# Reshaping a minibinder for a DUF3830 protein

Our target was the DUF3830 domain-containing protein from Nitratireductor.

Target sequence: MTITGSDRPTHVRIGLSGVDLSIRLRLRWDSAPATCKAVLDLLPVRHQVWHAKYANNEIYTLCKMPDPVPAAESLSVYPSRGDLVYLPLPQGVPLPPGIPGVADGELALDLAYFYESGNSLLSGPHGPIPGTIIATAESLDDIDAMAAACRDVWFKGAAGRQMWIEAG

Starting binder: RDIDLEIDDDEIRLRVDGNELVFDREDFDEFDLGDLDPEDLERLANYIQSSPDYGSDGVLIINSPPQKEQFKRFIRELREQ

Here is the predicted structure of the unmutated complex.
Amino acid sequence: MTITGSDRPTHVRIGLSGVDLSIRLRLRWDSAPATCKAVLDLLPVRHQVWHAKYANNEIYTLCKMPDPVPAAESLSVYPSRGDLVYLPLPQGVPLPPGIPGVADGELALDLAYFYESGNSLLSGPHGPIPGTIIATAESLDDIDAMAAACRDVWFKGAAGRQMWIEAG
Amino acid sequence: RDIDLEIDDDEIRLRVDGNELVFDREDFDEFDLGDLDPEDLERLANYIQSSPDYGSDGVLIINSPPQKEQFKRFIRELREQ
């Protein structure tokens, strides 16, 4: 899809398979225009959801890197609750099999939603991985409602559960 | 799934299927992980399998303060269930 200025999507939506609710996030076109465009070209995404072991309150899914890869924009290591973050994984990070469009030895993209405060991208086993905040939720009530479903990925397990992300 | 918990003098190793979480015994002495009932062991297995962060040998070593604190938070919340 070719995206032009005034016709571009203003929001994305995130959900989990088997969960009736979803959360709408406003794209940060002003701070991360190239990254927003690159990510939108990858959507819709629907794949195995994971929960972080070191970034704290994060669910994520893995997908292929955009082509071309955008230049770094608005990097942060302290995502806030309600943020969707673009996290290109460095070479050497172990990847599960079966990521659509990612062959053995290729790099993958981590698209991460942070559902609660207290997050840091400084302390993973592969060192700091700064990310670009590409979208943020507009409603605190929606963040609170979604947080319980995100926490279930942690406590009830990720197996058989998917995270999906779509424009709108 | 196969869950195996091994506690020795220096380390605790928690393995689920092919993935092994390794951490220092002294950091987690307060939790008495040797006395977990089967339901709690299933919840720990969910924690282990909630991410793909294991190396090519299937091992993840928890050795940084943020990783330790997140795992302790999970165990505390597990015990409050």
């Amino acid at each position: 899809m070719t995206i032009t200025g005034s016709d571009r999507p203003t929001h994305v939506r995130i959900g989990l398979s088997g969960v009736d609710l979803s959360i709408r996030l406003r794209l940060r076109w002003d701070s991360a225009p190239a990254t927003c465009k690159a990510v939108l070209d990858l959507l819709p995404v629907r794949h195995q959801v994971w929960h972080a072991k070191y970034a704290n309150n994060e669910i994520y899914t893995l997908c292929k890197m955009p082509d071309p890869v955008p230049a770094a924009e608005s990097l942060s290591v302290y995502p806030s609750r309600g943020d969707l973050v673009y996290l290109p994984l460095p070479q050497g990070v172990p990847l599960p099999p079966g990521i659509p469009g990612v062959a053995d030895g290729e790099l993958a993209l981590d698209l991460a939603y942070f559902y609660e405060s207290g997050n840091s991208l400084l302390s993973g086993p592969h060192g700091p991985i700064p990310g670009t905040i590409i979208a943020t939720a507009e409603s605190l009530d929606d963040i609170d409602a979604m947080a319980a479903a995100c926490r279930d990925v942690w406590f009830k397990g990720a197996a058989g559960r998917q995270m999906w992300i779509e424009a709108g | 799934r196969d869950i195996d918990l091994e506690i020795d003098d220096d380390e605790i190793r928690l393995r689920v299927d092919g993935n092994e979480l390794v951490f220092d015994r002294e950091d987690f002495d307060e939790f008495d992980l040797g006395d977990l009932d089967p339901e709690d062991l299933e919840r720990l297995a969910n924690y282990i399998q909630s991410s793909p962060d294991y190396g090519s040998d299937g091992v993840l070593i928890i050795n940084s303060p943020p990783q330790k604190e997140q795992f302790k938070r999970f165990i505390r919340e597990l015990r409050e269930q």

Every structure and every change in binding here was predicted by computation, and none was measured.

## Mutant 1

We began with three binder mutations: P to V at position 52, R to Y at 73 and F to N at 74. The binder ended up with far worse predicted binding. In the parent sequence, P52 lay against target W50 and P96, R73 hydrogen-bonded to target N56 and N57, and F74 rested on target W154 and F155. The mutant could not be placed reliably, so we had no new contacts to compare, and it was dropped.

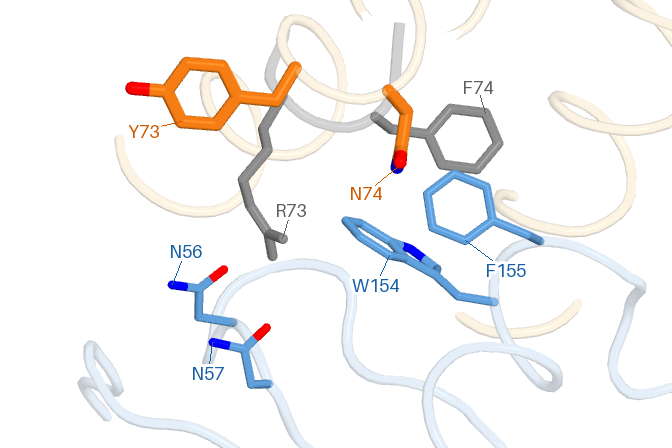
F to N at 74 and R to Y at 73, overlaid on the parent pose near target N56, N57, W154 and F155, with old side chains gray, new ones orange and target residues blue. Throughout, dashed lines are the polar contacts of just the one model drawn; the text follows the consensus of the predictions, so the two can differ.

## Mutant 2

Next came just P to V at position 52 and R to Y at 73. What this pair did to predicted binding was weaken it sharply. Again no dependable pose emerged. Keeping binder F74 was therefore no rescue, suggesting that the loop proline, the arginine or both mattered.

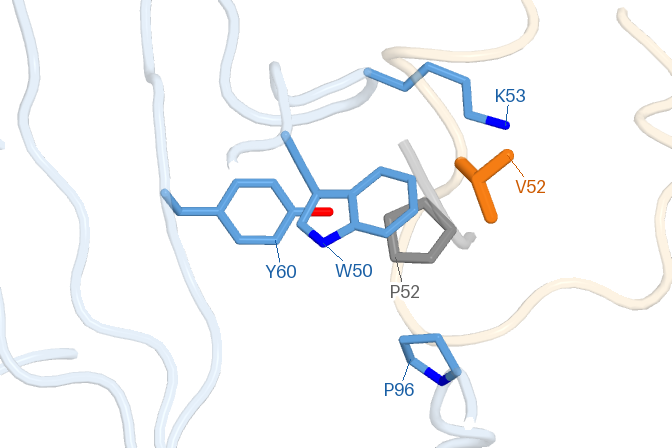
P to V at 52, with target W50, K53, Y60 and P96.

## Mutant 3

The binder's third helix took P to E at position 66, Q to I at 67 and Q to E at 70. Against the target, this mutant was predicted to perform far worse than the parent sequence. Binder P66 had touched target S123, Q67 had touched target Y54, and Q70 had hydrogen-bonded to the backbone of target A52, Y54 and N56. Glutamate lacks glutamine's hydrogen-bond donor, but with the new pose uncertain, we could not single out a cause.

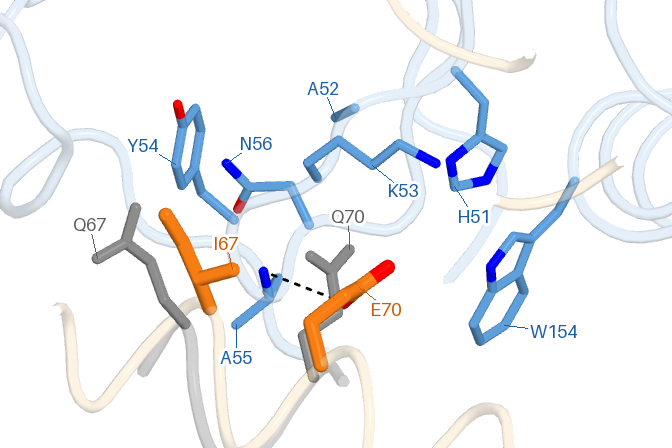
Q to E at 70 and Q to I at 67, beside target H51 through N56 and W154.

## Mutant 4

In the second helix, we had N to H at position 46 and Y to Q at 47. The binder ended up binding far worse in the prediction, with no settled placement. Binder N46 had hydrogen-bonded to the backbone of target F155, while Y47 had leaned on target K53 and W154. Losing that bond or the tyrosine's broad ring may have loosened the helix's hold.

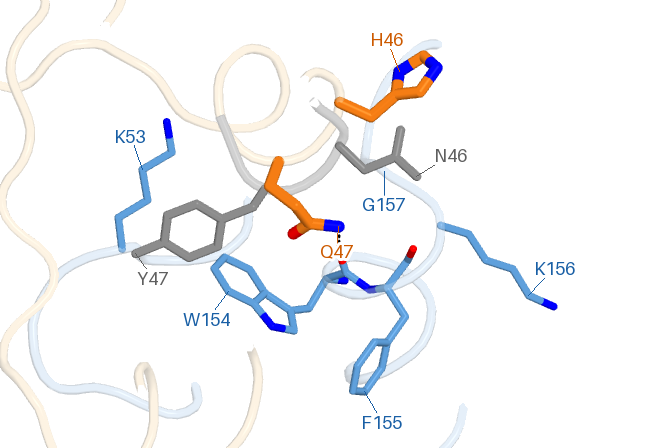
Y to Q at 47 and N to H at 46, near target K53, W154 and F155.

## Mutant 5

This mutant combined S to T at position 50, P to W at 52 and Q to E at 70. Their effect was to weaken computed binding greatly. Binder S50 had shared a backbone hydrogen bond with target H51, and extra bulk there or at 52 might have hindered that close approach. The new arrangement was unresolved, however, and the glutamate was also a suspect.

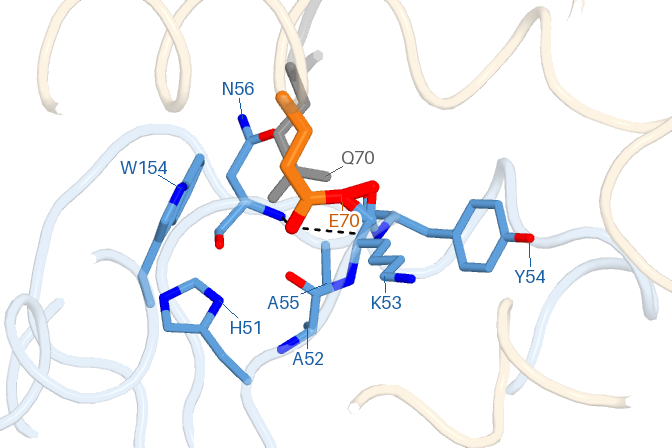
Q to E at 70, with target A52, K53, Y54, N56 and W154.

## Mutant 6

Then came S to N at position 50, P to D at 52 and F to L at 74. This mutant performed worse than the parent sequence in predicted binding, and its pose was uncertain. Binder P52 and F74 had both rested against target tryptophans, where a charged aspartate and a smaller leucine were plausibly poorer partners.

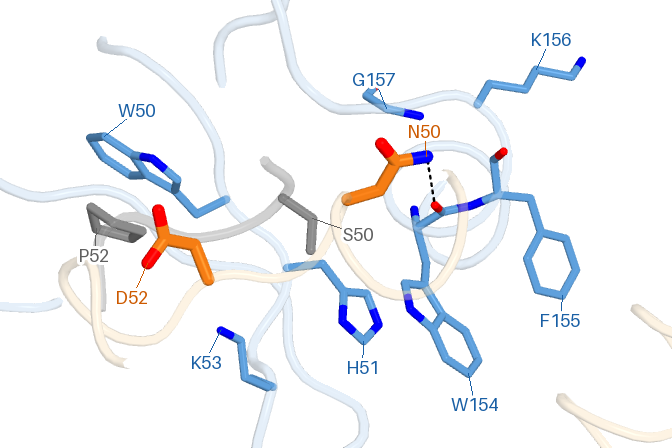
S to N at 50 and P to D at 52, near target W50, H51 and K53.

## Mutant 7

As for Q to R at position 49, S to E at 50 and R to S at 73, the binder ended up with much poorer predicted binding. Its Q49 had only grazed target W50 and A158, but R73 had reached target N56 and N57. Serine was probably too short to do likewise, although we had no trustworthy structure to check.

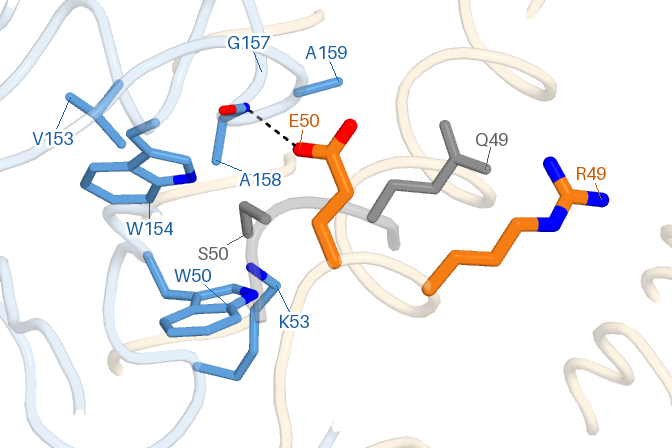
S to E at 50 and Q to R at 49, near target W50, K53, W154 and A158.

## Mutant 8

What S to Q at position 51 and L to H at 78 did to modelled binding was weaken it severely. Binder S51 had hydrogen-bonded to target K53, whereas L78 merely brushed target F155. A longer side chain at 51 may have fitted badly beside the lysine, but no clear pose emerged to support that idea.

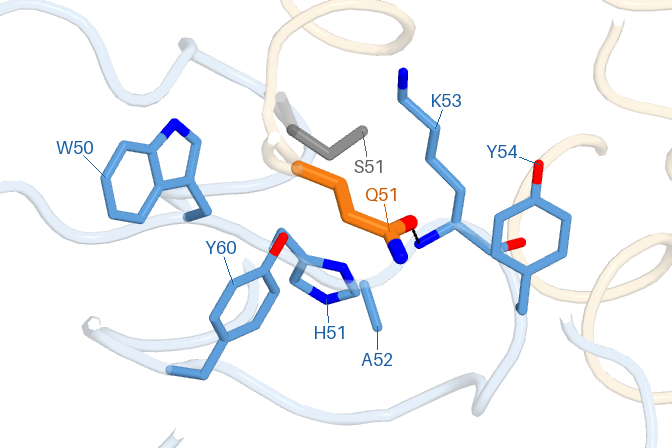
S to Q at 51, with target W50 through Y54 and Y60.

## Mutant 9

Here the mutations were Y to Q at position 47, P to L at 66, Q to K at 67 and L to V at 78. Against the target, predicted performance fell far below the parent sequence, and the binder could not be positioned reliably. As in mutant 4, the ring that met target K53 and W154 was gone, a possible shared cause. We still held the starting sequence.

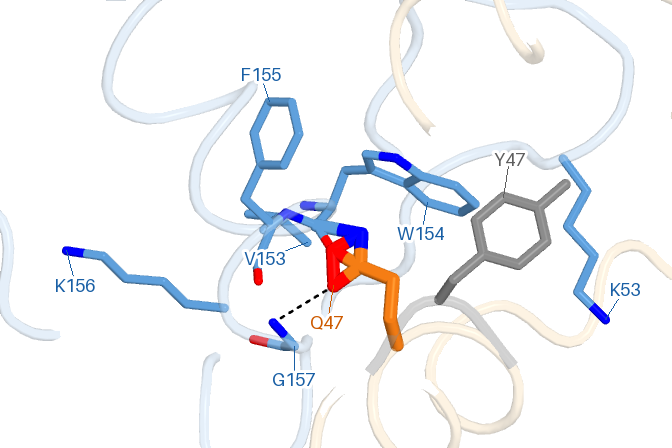
Y to Q at 47, beside target K53 and V153 through G157.

## Mutant 10

With Q to M at position 67 and F to Y at 74, the binder ended up binding far better in the prediction. Binder M67 sat against target Y54, as the glutamine had. Y74 kept the ring contacts with target W154 and F155 and added a hydrogen bond to the W154 backbone.

Tyrosine's hydroxyl offered an attractive explanation, though methionine's flexible, nonpolar chain may also have suited its aromatic neighbour. The gain came despite binder R73 now lying near the similarly charged target R151. Both mutations entered the parent sequence.

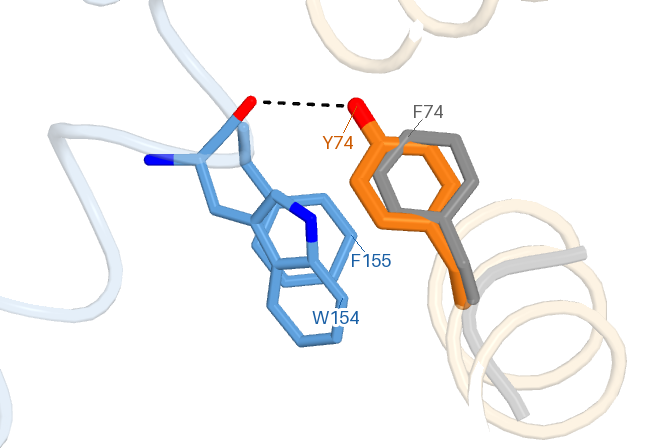
F to Y at 74, with target W154 and F155.

## Mutant 11

The binder next took Y to Q at position 54, Q to S at 70 and Y to F at 74. What these did to predicted binding was weaken it greatly. The binder's own position 54 lost its faint contacts. S70 hydrogen-bonded to the backbone of target K53 in place of A52, Y54 and N56, and F74 kept its packing but lost the bond to target W154.

Elsewhere, binder R73 lost its bond to target N56, and E77 its salt bridge to target R151. This thinner polar network probably contributed, and the mutant was set aside.

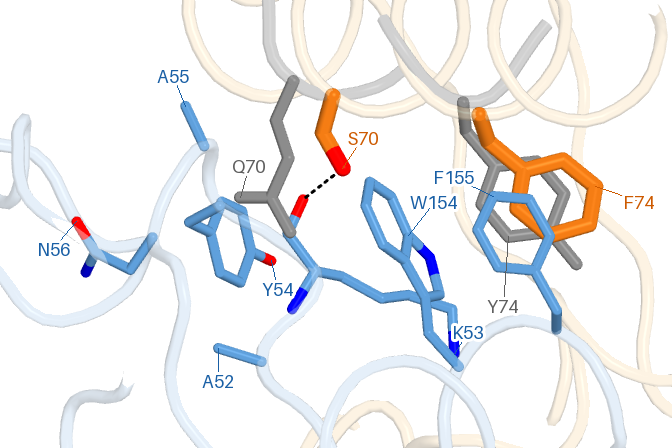
Q to S at 70 and Y to F at 74, near target A52 through N56, W154 and F155.

## Mutant 12

Carrying E to R at position 77 and L to Y at 78, this mutant was predicted to perform far worse than the parent sequence. Binder R77 gained a salt bridge to target E116 and a hydrogen bond to N57, but put positive charge beside target R151, the glutamate's former partner. Y78 settled against target F155.

Meanwhile, binder P66 left target S123, and Q70 lost its bonds to the backbone of target A52 and N56. Gains at one end of the helix may have been paid for at the other. Neither mutation was kept.

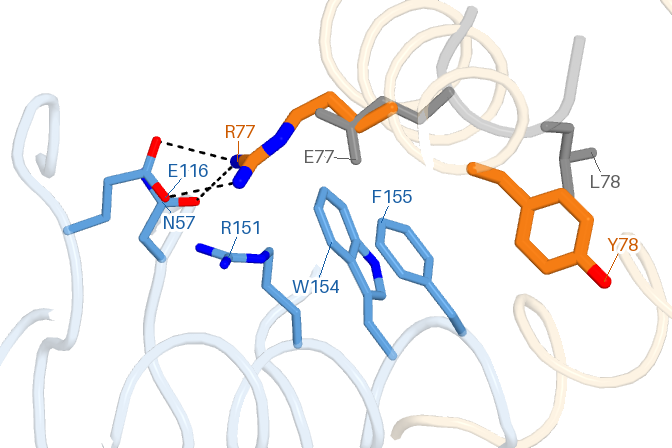
E to R at 77 and L to Y at 78, with target N57, E116, R151 and F155.

## Mutant 13

As for Y to D at position 54, Q to D at 70 and E to R at 77, the binder ended up with better predicted binding. Its D54 only skimmed target P94, and D70 touched target K53 without the glutamine's hydrogen bonds. R77 traded the salt bridge with target R151 for one with E116 and lay against W154 and F155, still near R151's positive charge.

Binder S50 and S51 gained contacts with target K53, and P66 with target Y54, while Y47 lost target W154 and I48 lost its backbone bond to K53. Since R77 also appeared in mutant 12, its value seemed to depend on its surroundings, and the contacts did not fully explain the gain. This became the parent sequence.

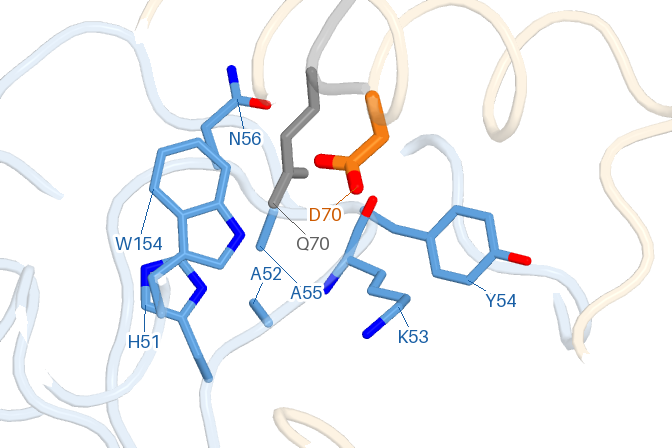
Q to D at 70, beside target H51 through N56 and W154.

## Mutant 14

We then had Y to E at position 47, S to Y at 50, S to F at 51 and R to L at 77. Together they weakened computed binding drastically, leaving no credible pose. Binder Y47, S50 and S51 had all hydrogen-bonded to target K53, and large rings in place of the serines may have crowded it. Leucine also had no charge to offer target E116.

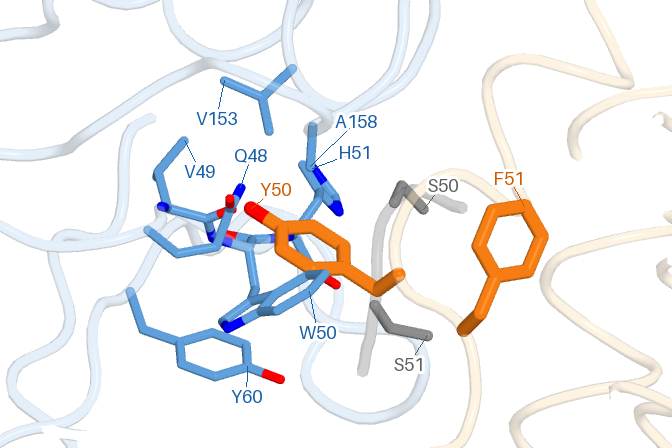
S to Y at 50 and S to F at 51, overlaid on the parent pose near target W50, H51 and Y60.

## Mutant 15

The mutant with I to D at position 48 and R to K at 77 was predicted to perform far worse than the parent sequence. Binder position 48 stayed in marginal contact with target K53. K77 still lay on target W154 and F155, but the salt bridge to E116 vanished. Lysine may have lacked arginine's reach, or aspartate may have disturbed the binder's own packing.

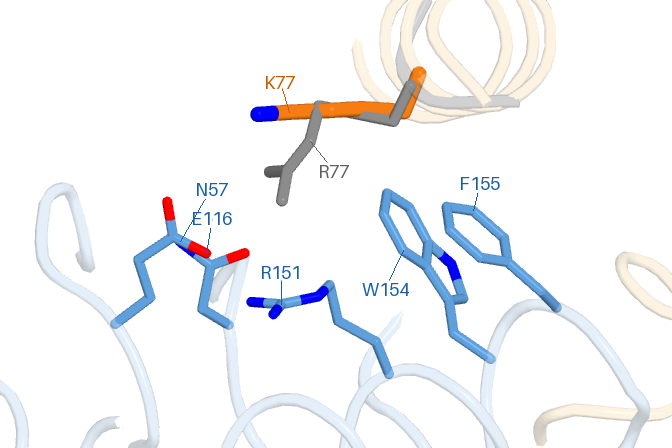
R to K at 77, with target E116, R151, W154 and F155.

## Mutant 16

After M to L at position 67 and R to N at 73, the binder ended up with far weaker modelled binding. Its L67 preserved the contacts with target K53 and Y54. N73, however, lost the hydrogen bonds to target N56 and N57 and scarcely reached W154. That made the shortened side chain the likelier cause, although binder S51 and P66 also lost packing contacts.

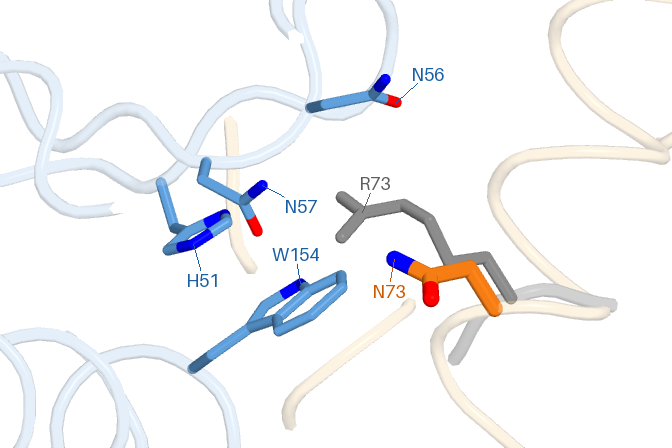
R to N at 73, with target H51, N56, N57 and W154.

## Mutant 17

Next were I to L at position 48, I to Y at 61, P to Q at 66 and L to Y at 78. What they did to predicted binding was strengthen it. Binder L48 and Y61 made no lasting contact with the target, Q66 kept target Y54 but lost S123, and Y78 met target F155 as leucine had.

The new bonds lay elsewhere, from binder Q49 and D70 to the backbone of target A158 and A55, respectively, while binder N46 and R73 each lost some packing. Perhaps the binder had subtly reseated, but no single mutation could be credited. All four were carried forward.

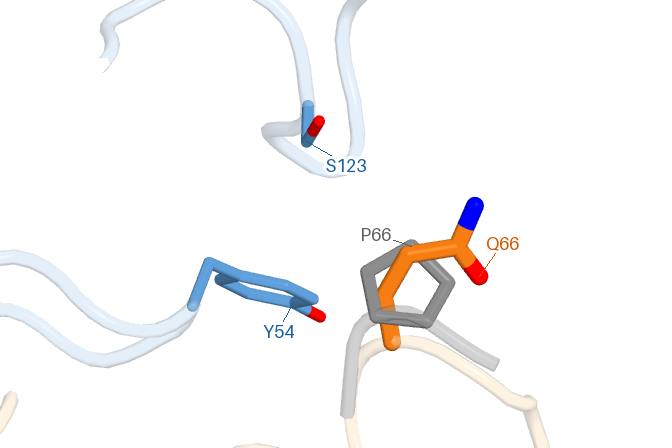
P to Q at 66, with target Y54 and S123.

## Mutant 18

This mutant carried Y to Q at position 47, M to W at 67, R to Y at 73 and Y to D at 78. Against the target, it was predicted to perform far worse than the parent sequence. The replaced residues had contacted target K53 through N57, W154 and F155, so much of the interface was altered at once. Without a reliable pose, we could not divide the blame.

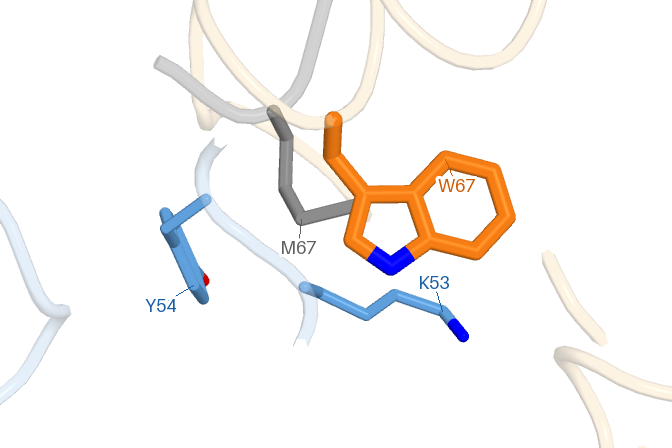
M to W at 67, overlaid on the parent pose beside target K53 and Y54.

## What the predictions favored

The best design was mutant 17, predicted to bind far better than the start, with a confidently modelled interface.

Final binder: RDIDLEIDDDEIRLRVDGNELVFDREDFDEFDLGDLDPEDLERLANYLQSSPDDGSDGVLYINSPQMKEDFKRYIRRYREQ

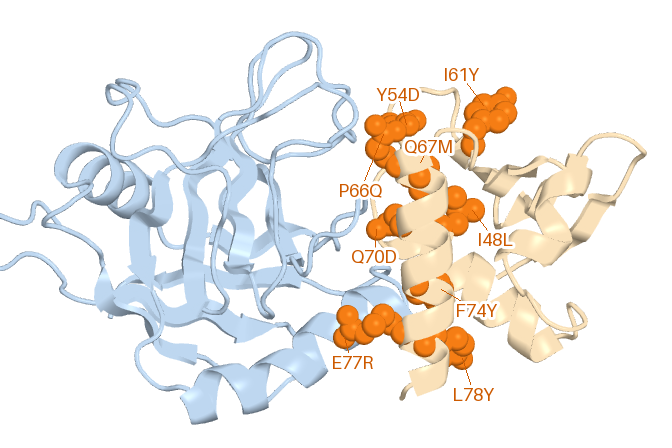
The whole final complex, with the target pale blue, the binder pale orange and side chains that differ from the start as orange spheres.

The predictions favored a binder that surrounded target K53 and Y54 and covered target W154 and F155. Around the first pair, the binder used tyrosine at 47, small serines at 50 and 51, methionine at 67 and aspartate at 70, with P52 nearby against target W50. Around the second, it used N46 for a hydrogen bond and tyrosines at 74 and 78 for packing, although Y74's hydrogen bond was absent from the final model. Long arginines at binder positions 73 and 77 reached target N56 and N57, and target E116, respectively.

The predictions disfavored designs that enlarged those serines, replaced Y47 or P52, or gave up either arginine. Binder positions 70, 77 and 78 seemed best chosen together, since R77 and Y78 fared badly alongside Q70 yet belonged to the best design alongside D70. Because every mutant carried several mutations, these preferences applied most securely to combinations.